# Nanobody design against a Paracoccaceae LprI-like domain

The target is the lysozyme inhibitor LprI-like N-terminal domain-containing protein from Paracoccaceae.

Target sequence: MSEEDGGETTLGMSMCNNAEAEYWDKLLNEEYRETMVWAKASDQDDQEYFPGFANRANALRDAQRAWIAFRDAECALDYAVWGAGSMRHIAGTGCIMTLTAERTIQLRQKRGFFE

Starting nanobody, numbered sequentially along the chain: QVQLVESGGGLVQAGDSLRLSCAASGRTSSIAVMAWFRQAPGKEREFVAAITSEDGSTYYADSVRGRFTISKDNAKNTVNLRMNSLKSEDTAIYYCAAVDFDDEDTLGEADLYQYWGQGTQVTVSS

In silico complex, binder last:
Amino acid sequence: MSEEDGGETTLGMSMCNNAEAEYWDKLLNEEYRETMVWAKASDQDDQEYFPGFANRANALRDAQRAWIAFRDAECALDYAVWGAGSMRHIAGTGCIMTLTAERTIQLRQKRGFFE
Amino acid sequence: QVQLVESGGGLVQAGDSLRLSCAASGRTSSIAVMAWFRQAPGKEREFVAAITSEDGSTYYADSVRGRFTISKDNAKNTVNLRMNSLKSEDTAIYYCAAVDFDDEDTLGEADLYQYWGQGTQVTVSS
């Protein structure tokens, strides 16, 4: 329970966004691991007769690197929109939370079509 | 959104020990792996050691295994590299690196890492 000036306004909302982002970061890392296990197994299944199509693990890795760069740039934009205004912290942390959650679901869906 | 600052480099004699530290700041809760790389003059940047956030698993290049120890202080968001039995070939700029996802197959590849420090010089004289 916090009765500080910022606890029920911008600081409090920013802290909630950060806590939710940390929750989704853990789930994203778990999902990336599971999706990579699937990708490697699927690549191995194709190796003997379709080796040119055994590229799922590499594609997943490349996609995750690109997604992280996108997330950081997009959320820097959301932060910058508010200039020096206190809402910049809510916008930035909210962006991180939302994109991380969406990415977790996207990865789960990619694997889910084949399981 | 993550900044890394190395410290602890310096000039030492062969056989000495040295501890490097890397302090992370900013959005550090998303960091999945922290690592050390080094670059000797005229050479490519090479992997030294890495540590994962989830379970603290550690990984080492063959050239440093048994001599170097990577460890993490989660309370301070700091990664340390304890370097024992230093050799002249350990002379290099040591860089701290970090990335927001854990890809076990590529931990030794510099291209995996998104965030880099400015480096700290380690010089080992004979």

All structures and binding effects described here are computed, not measured.

Candidate 1. Ser30→Asn in CDR1 is combined with Phe101→Tyr and Leu112→Asn in CDR3. The set is predicted to be damaging, and the starting design stays. In that design, the binder's Phe101 rests against the target's Tyr32, Gln64, Arg65 and Ile68, while Ser30 and Leu112 only graze the target. Tyrosine adds a hydroxyl that may be hard to accommodate, but the candidate has no reliably placed complex, so the cause remains open.

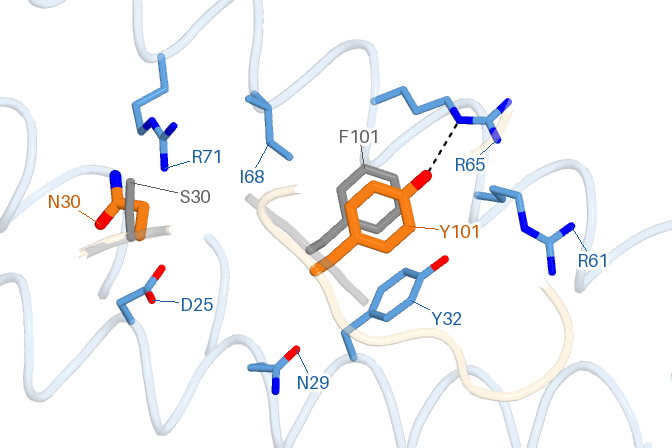
Phe101→Tyr and Ser30→Asn near the target's Asp25, Tyr32, Arg65 and Ile68, with old side chains gray, new ones orange and target residues blue. Each close-up shows one of several predicted models, with close polar atoms joined by dashes; a bond that most other predictions lack is treated as absent in the text.

Candidate 2. Phe101→Met is made alone in CDR3. Predicted affinity rises sharply, and this becomes the best design so far. Methionine keeps all the phenylalanine's partners and also reaches the target's Arg61. A flexible hydrophobic chain probably fits among these helical side chains better than a rigid ring. Elsewhere, the binder's Ser29 and the backbone of Ser30 gain hydrogen bonds to the target's Asp25, although the binder's Tyr115 loses one to Asp72.

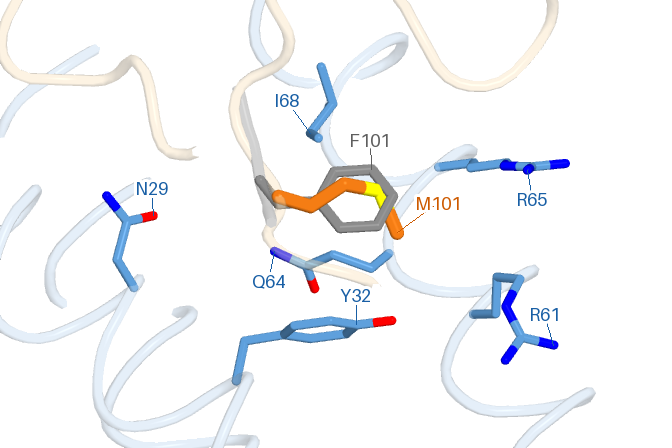
Phe101→Met among the target's Tyr32, Arg61, Gln64, Arg65 and Ile68.

Candidate 3. Arg27→Gly removes a side chain from CDR1. Predicted affinity falls, so arginine is retained. It forms a salt bridge with the target's Asp25 and lies against Ile96, whereas glycine makes no lasting contact. The binder's Ser29 also loses its hydrogen bond to Asp25. These interactions appear to be worth more than any repulsion between the arginine and the target's nearby Arg71.

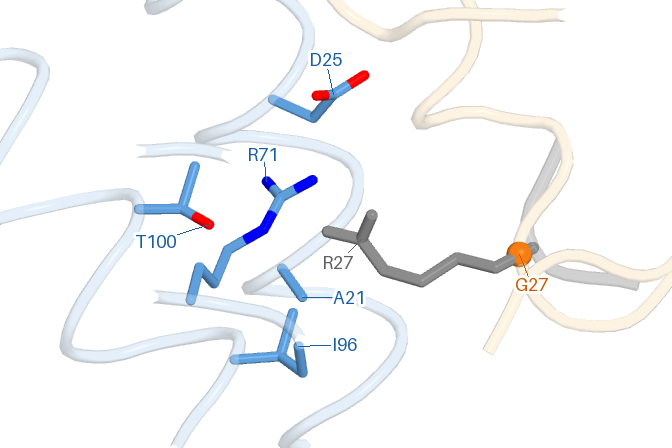
Arg27→Gly beside the target's Asp25, Arg71 and Ile96.

Candidate 4. Ser29→Thr adds a methyl group in CDR1. The substitution is predicted to be damaging and is dropped. Threonine still touches the target's Glu22, but the hydrogen bonds to Asp25 from both this position and the binder's Ser30 backbone disappear. Threonine has a hydroxyl too, so the likely difficulty is that the extra bulk keeps it from being positioned like serine's.

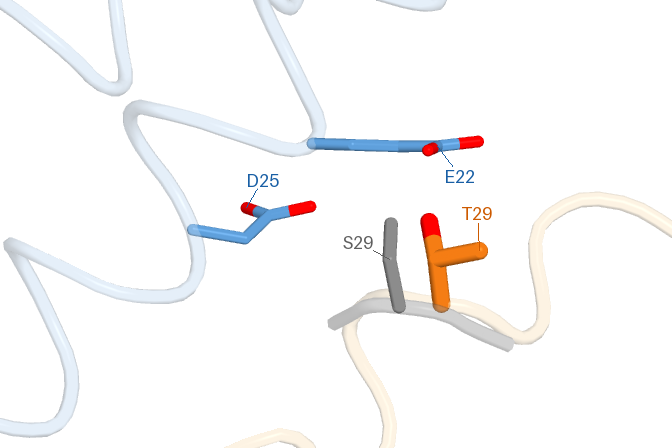
Ser29→Thr next to the target's Glu22 and Asp25.

Candidate 5. Asp100→Glu lengthens an acidic side chain in CDR3. This is predicted to be advantageous and joins Met101 in the best design so far. Both acids form a salt bridge with the target's Arg71, but glutamate also packs against Ile68, suggesting that the extra methylene adds nonpolar contact while preserving the charge pair. Nearby, the binder's Asp103 gains a salt bridge with the target's Lys40 and loses its hydrogen bond to Tyr32, and Met101 slips away from Arg61.

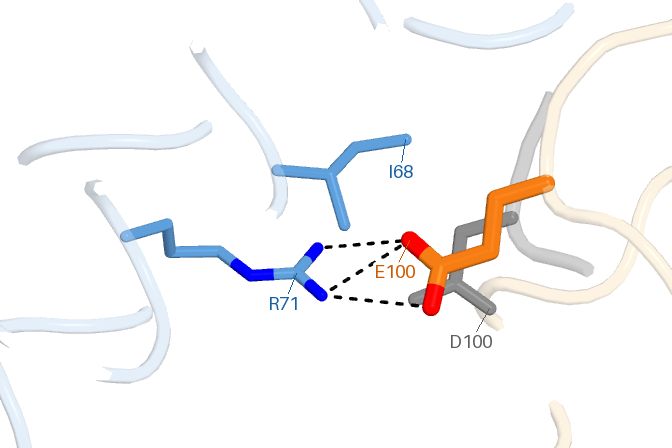
Asp100→Glu with the target's Ile68 and Arg71.

Candidate 6. Ser30→Arg and Ala32→Gly in CDR1 accompany Asp102→Asn in CDR3. Predicted affinity falls steeply, and none is kept. The binder's Arg30 lies against the target's Asp25 and near the like-charged Arg71, without serine's backbone hydrogen bonds to Asp25 and Asn29. Gly32 gives up alanine's contact with Asn29, and Asn102 leaves the target's Arg33 to just brush Tyr32. The binder's Arg27 and Ser29 also lose their bonds to Asp25. A loosened CDR1 is a plausible explanation, though no single substitution can be blamed.

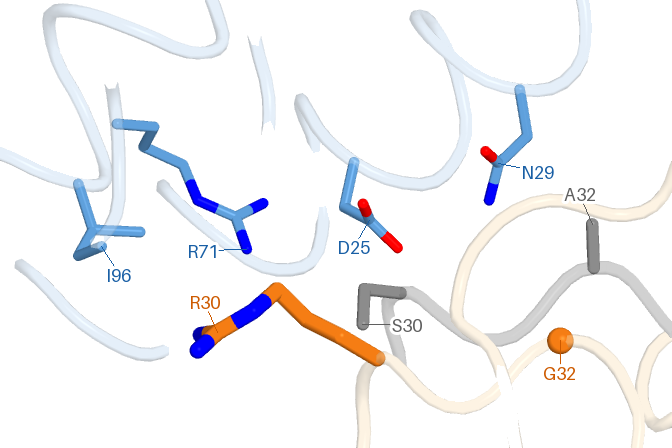
Ser30→Arg and Ala32→Gly near the target's Asp25, Asn29 and Arg71.

Candidate 7. Gln114→His changes a residue late in CDR3. It is predicted to be tolerated, with no clear gain, and the best design so far is unchanged. Histidine sits against the target's Ile68 just as glutamine does, so this contact seems not to depend on the amide. A new contact between the binder's Leu112 and the target's Arg65 brings no evident benefit.

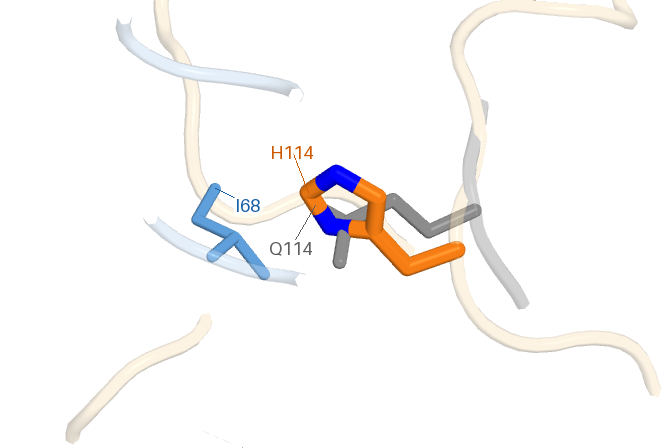
Gln114→His against the target's Ile68.

Candidate 8. Ser30→Lys in CDR1 is combined with Asp102→Trp and Gln114→His in CDR3. Predicted affinity rises, and all three are carried forward. The binder's Lys30 preserves the backbone hydrogen bonds to the target's Asp25 and Asn29 and adds packing on Asp25, despite approaching Arg71. Trp102 replaces aspartate against the target's Arg33, offering a broad aromatic face of the kind that often suits arginine. The binder's Glu104 gains a salt bridge with Arg33, and Met101 regains Arg61. His114, still on Ile68, made little difference alone, so the gain probably comes from Lys30, Trp102 or both.

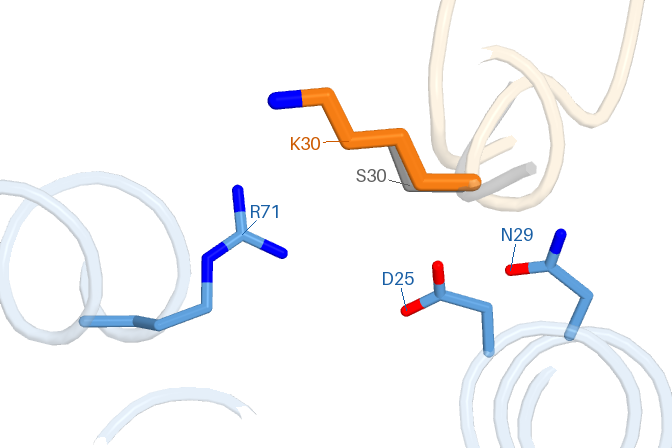
Ser30→Lys beside the target's Asp25, Asn29 and Arg71.

Candidate 9. Glu54→Asp in CDR2 comes with Asp103→Glu and Thr106→Lys in CDR3. The combination is predicted to be severely damaging and is set aside. Both altered acids keep their salt bridges, Asp54 with the target's Arg33 and Glu103 with its Lys40 and Arg61. Lys106, however, puts a positive charge beside Arg61, where threonine simply packed. In CDR1, Arg27 and Ser29 lose their bonds to the target's Asp25. Charge repulsion is a reasonable suspect, but the altered lengths of the acids may also matter.

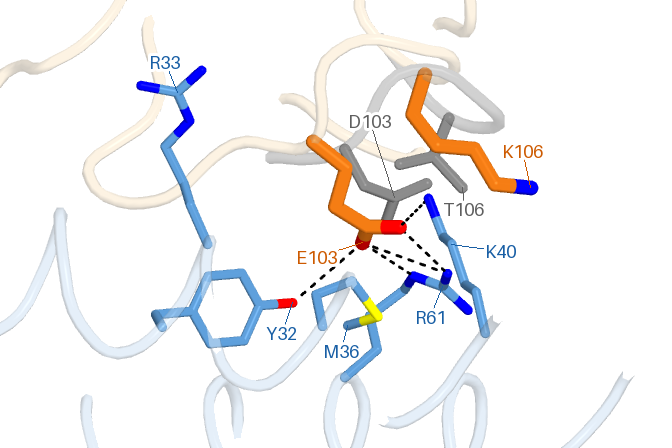
Asp103→Glu and Thr106→Lys near the target's Tyr32, Met36, Lys40 and Arg61.

Candidate 10. Arg27→Gly in CDR1 is joined by Asp105→Thr and Thr106→Val in CDR3. Predicted affinity drops a long way, and the best design so far stands. No dependable binding arrangement emerges, so the new contacts are unknown. The substitutions remove the charges that pair Arg27 with the target's Asp25 and Asp105 with its Lys40 and Arg61, as well as the hydroxyl of Thr106, which rests on Arg61. Losing salt bridges in both loops could explain the result, though only Arg27→Gly has been tested alone.

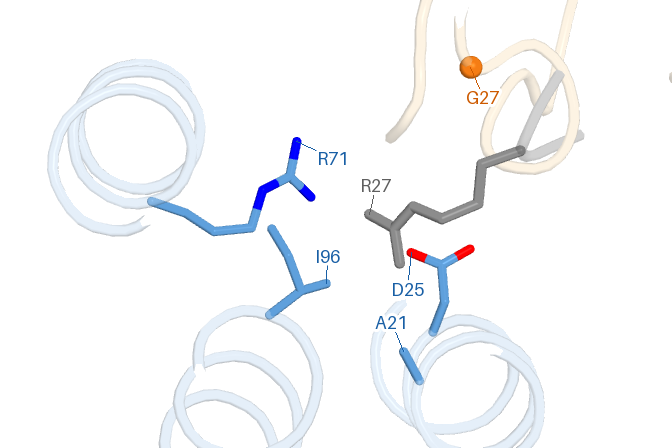
Arg27→Gly near the target's Ala21, Asp25, Arg71 and Ile96.

Candidate 11. Ser29→Tyr puts an aromatic ring in CDR1. It is predicted to be strongly damaging, so serine remains. Tyrosine touches the target's Ala21 as well as Glu22 and Asp25, but lacks serine's hydrogen bond to Asp25. That aspartate also loses its salt bridge with the binder's Arg27 and its hydrogen bond with the Lys30 backbone. As with threonine, a larger residue seems to disturb the polar network, and extra packing does not compensate.

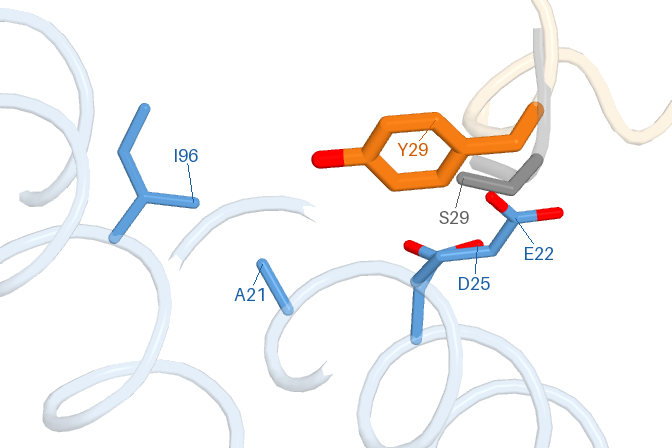
Ser29→Tyr alongside the target's Ala21, Glu22 and Asp25.

Candidate 12. Asp55→Gly removes a charge from CDR2. Predicted affinity is essentially unchanged, and the substitution is not adopted. Neither residue makes a persistent contact with the target, which is consistent with a position that contributes little to the interface.

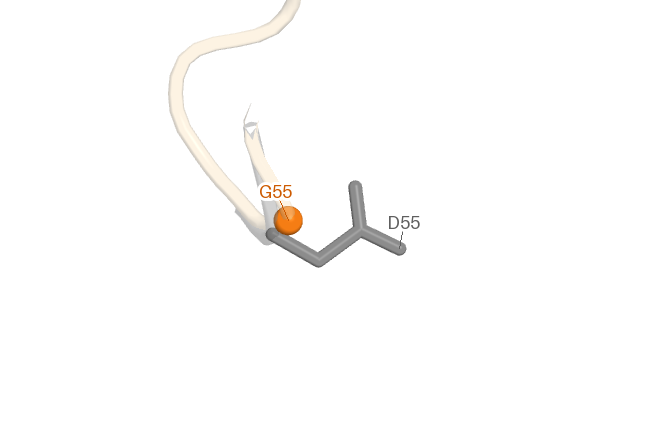
Asp55→Gly, with no target residue close enough to be drawn.

Candidate 13. Asp111→Gly removes a charge from CDR3. The predicted effect is severely damaging, and aspartate is kept. The binder's Asp111 has no stable target contact in the best design so far, and the glycine variant cannot be placed on the target with confidence, so contacts do not explain the result. The aspartate may help hold CDR3 in shape, or glycine may make the loop too flexible.

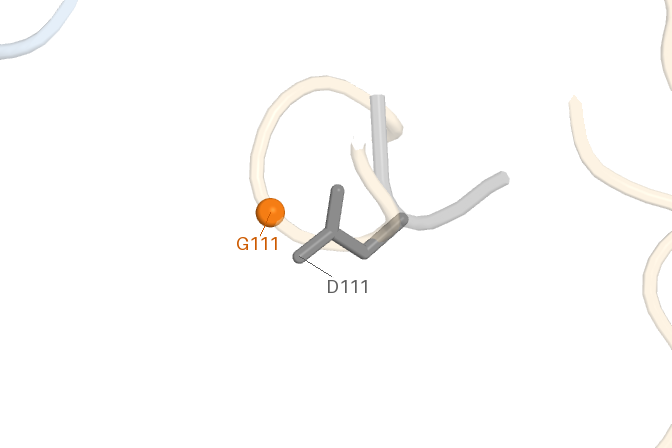
Asp111→Gly, with no target residue within drawing range.

Candidate 14. Ser29→Arg in CDR1, Glu54→Tyr in CDR2 and Asp105→Glu in CDR3 are made together. Predicted affinity falls heavily, and none is carried forward. The modelled complex is too uncertain to read contacts from. Arginine replaces the small serine that bonds to the target's Asp25, tyrosine cannot reproduce Glu54's salt bridge with Arg33, and glutamate lengthens an acid already paired with Lys40 and Arg61. Bulk at position 29 fits the earlier losses there, but its share cannot be isolated.

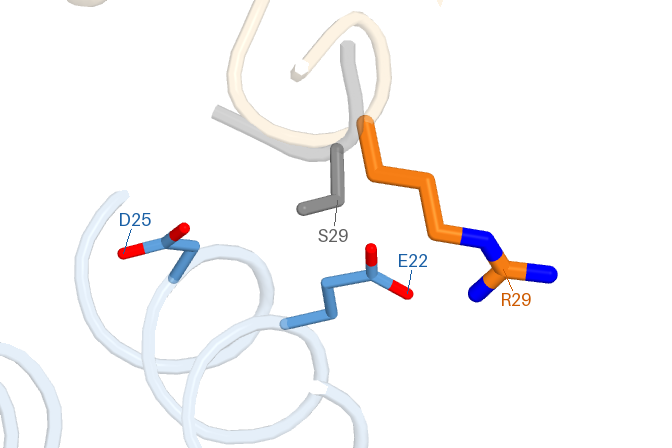
Ser29→Arg close to the target's Glu22 and Asp25.

Candidate 15. His114→Leu places an aliphatic side chain late in CDR3. The substitution is predicted to be tolerated without improving the design, and histidine stays. Leucine contacts the target's Ile68, as histidine and glutamine do. Greater hydrophobicity apparently adds little at this position.

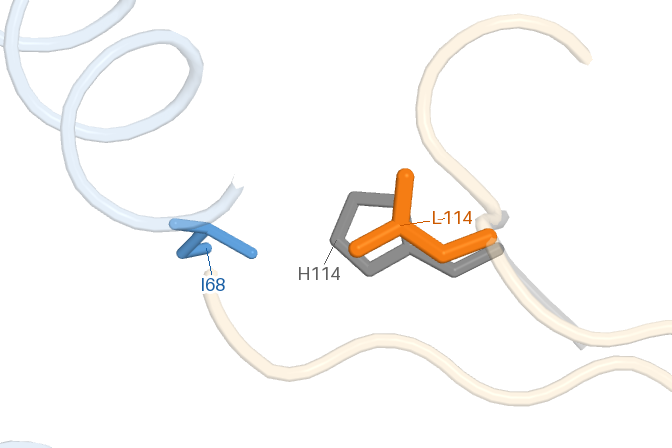
His114→Leu next to the target's Ile68.

The best design overall is candidate 8, which carries Ser30→Lys, Asp100→Glu, Phe101→Met, Asp102→Trp and Gln114→His. Its interface is confidently modelled, and its predicted affinity is far higher than that of the starting nanobody.

Final sequence: QVQLVESGGGLVQAGDSLRLSCAASGRTSKIAVMAWFRQAPGKEREFVAAITSEDGSTYYADSVRGRFTISKDNAKNTVNLRMNSLKSEDTAIYYCAAVEMWDEDTLGEADLYHYWGQGTQVTVSS

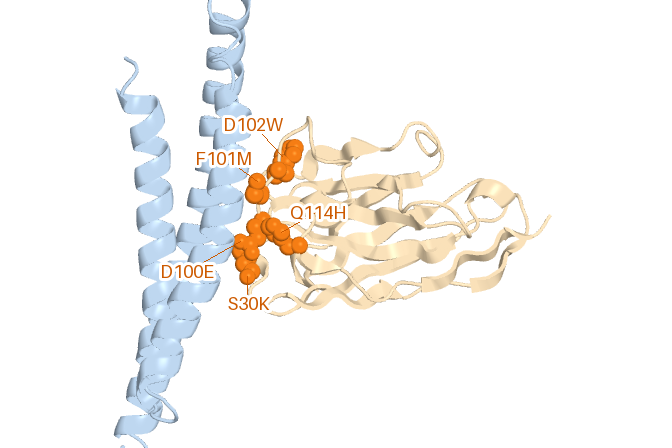
The whole final complex, with the target pale blue, the binder pale orange and side chains that differ from the start shown as orange spheres.

The predictions favor a binder that meets this helical surface with a hydrophobic center and well-matched charges around it. In CDR3, they favor flexible methionine at 101, among the target's Tyr32, Arg61, Gln64, Arg65 and Ile68, and glutamate at 100, which reaches both Ile68 and Arg71. The target's basic Arg33, Lys40 and Arg61 are met by the binder's acidic Glu54, Asp103, Glu104 and Asp105, although these were not tested individually. In CDR1, the predictions favor Arg27 and a small hydrogen-bonding serine at 29, both engaging the target's Asp25. Lys30 and Trp102 are supported only as part of a combination.

The binder's position 114 accepts glutamine, histidine or leucine, and position 55 tolerates glycine. The predictions argue against larger side chains at 29, against glycine at 27 or 111 and, less certainly, against a positive charge at 106 beside the target's Arg61.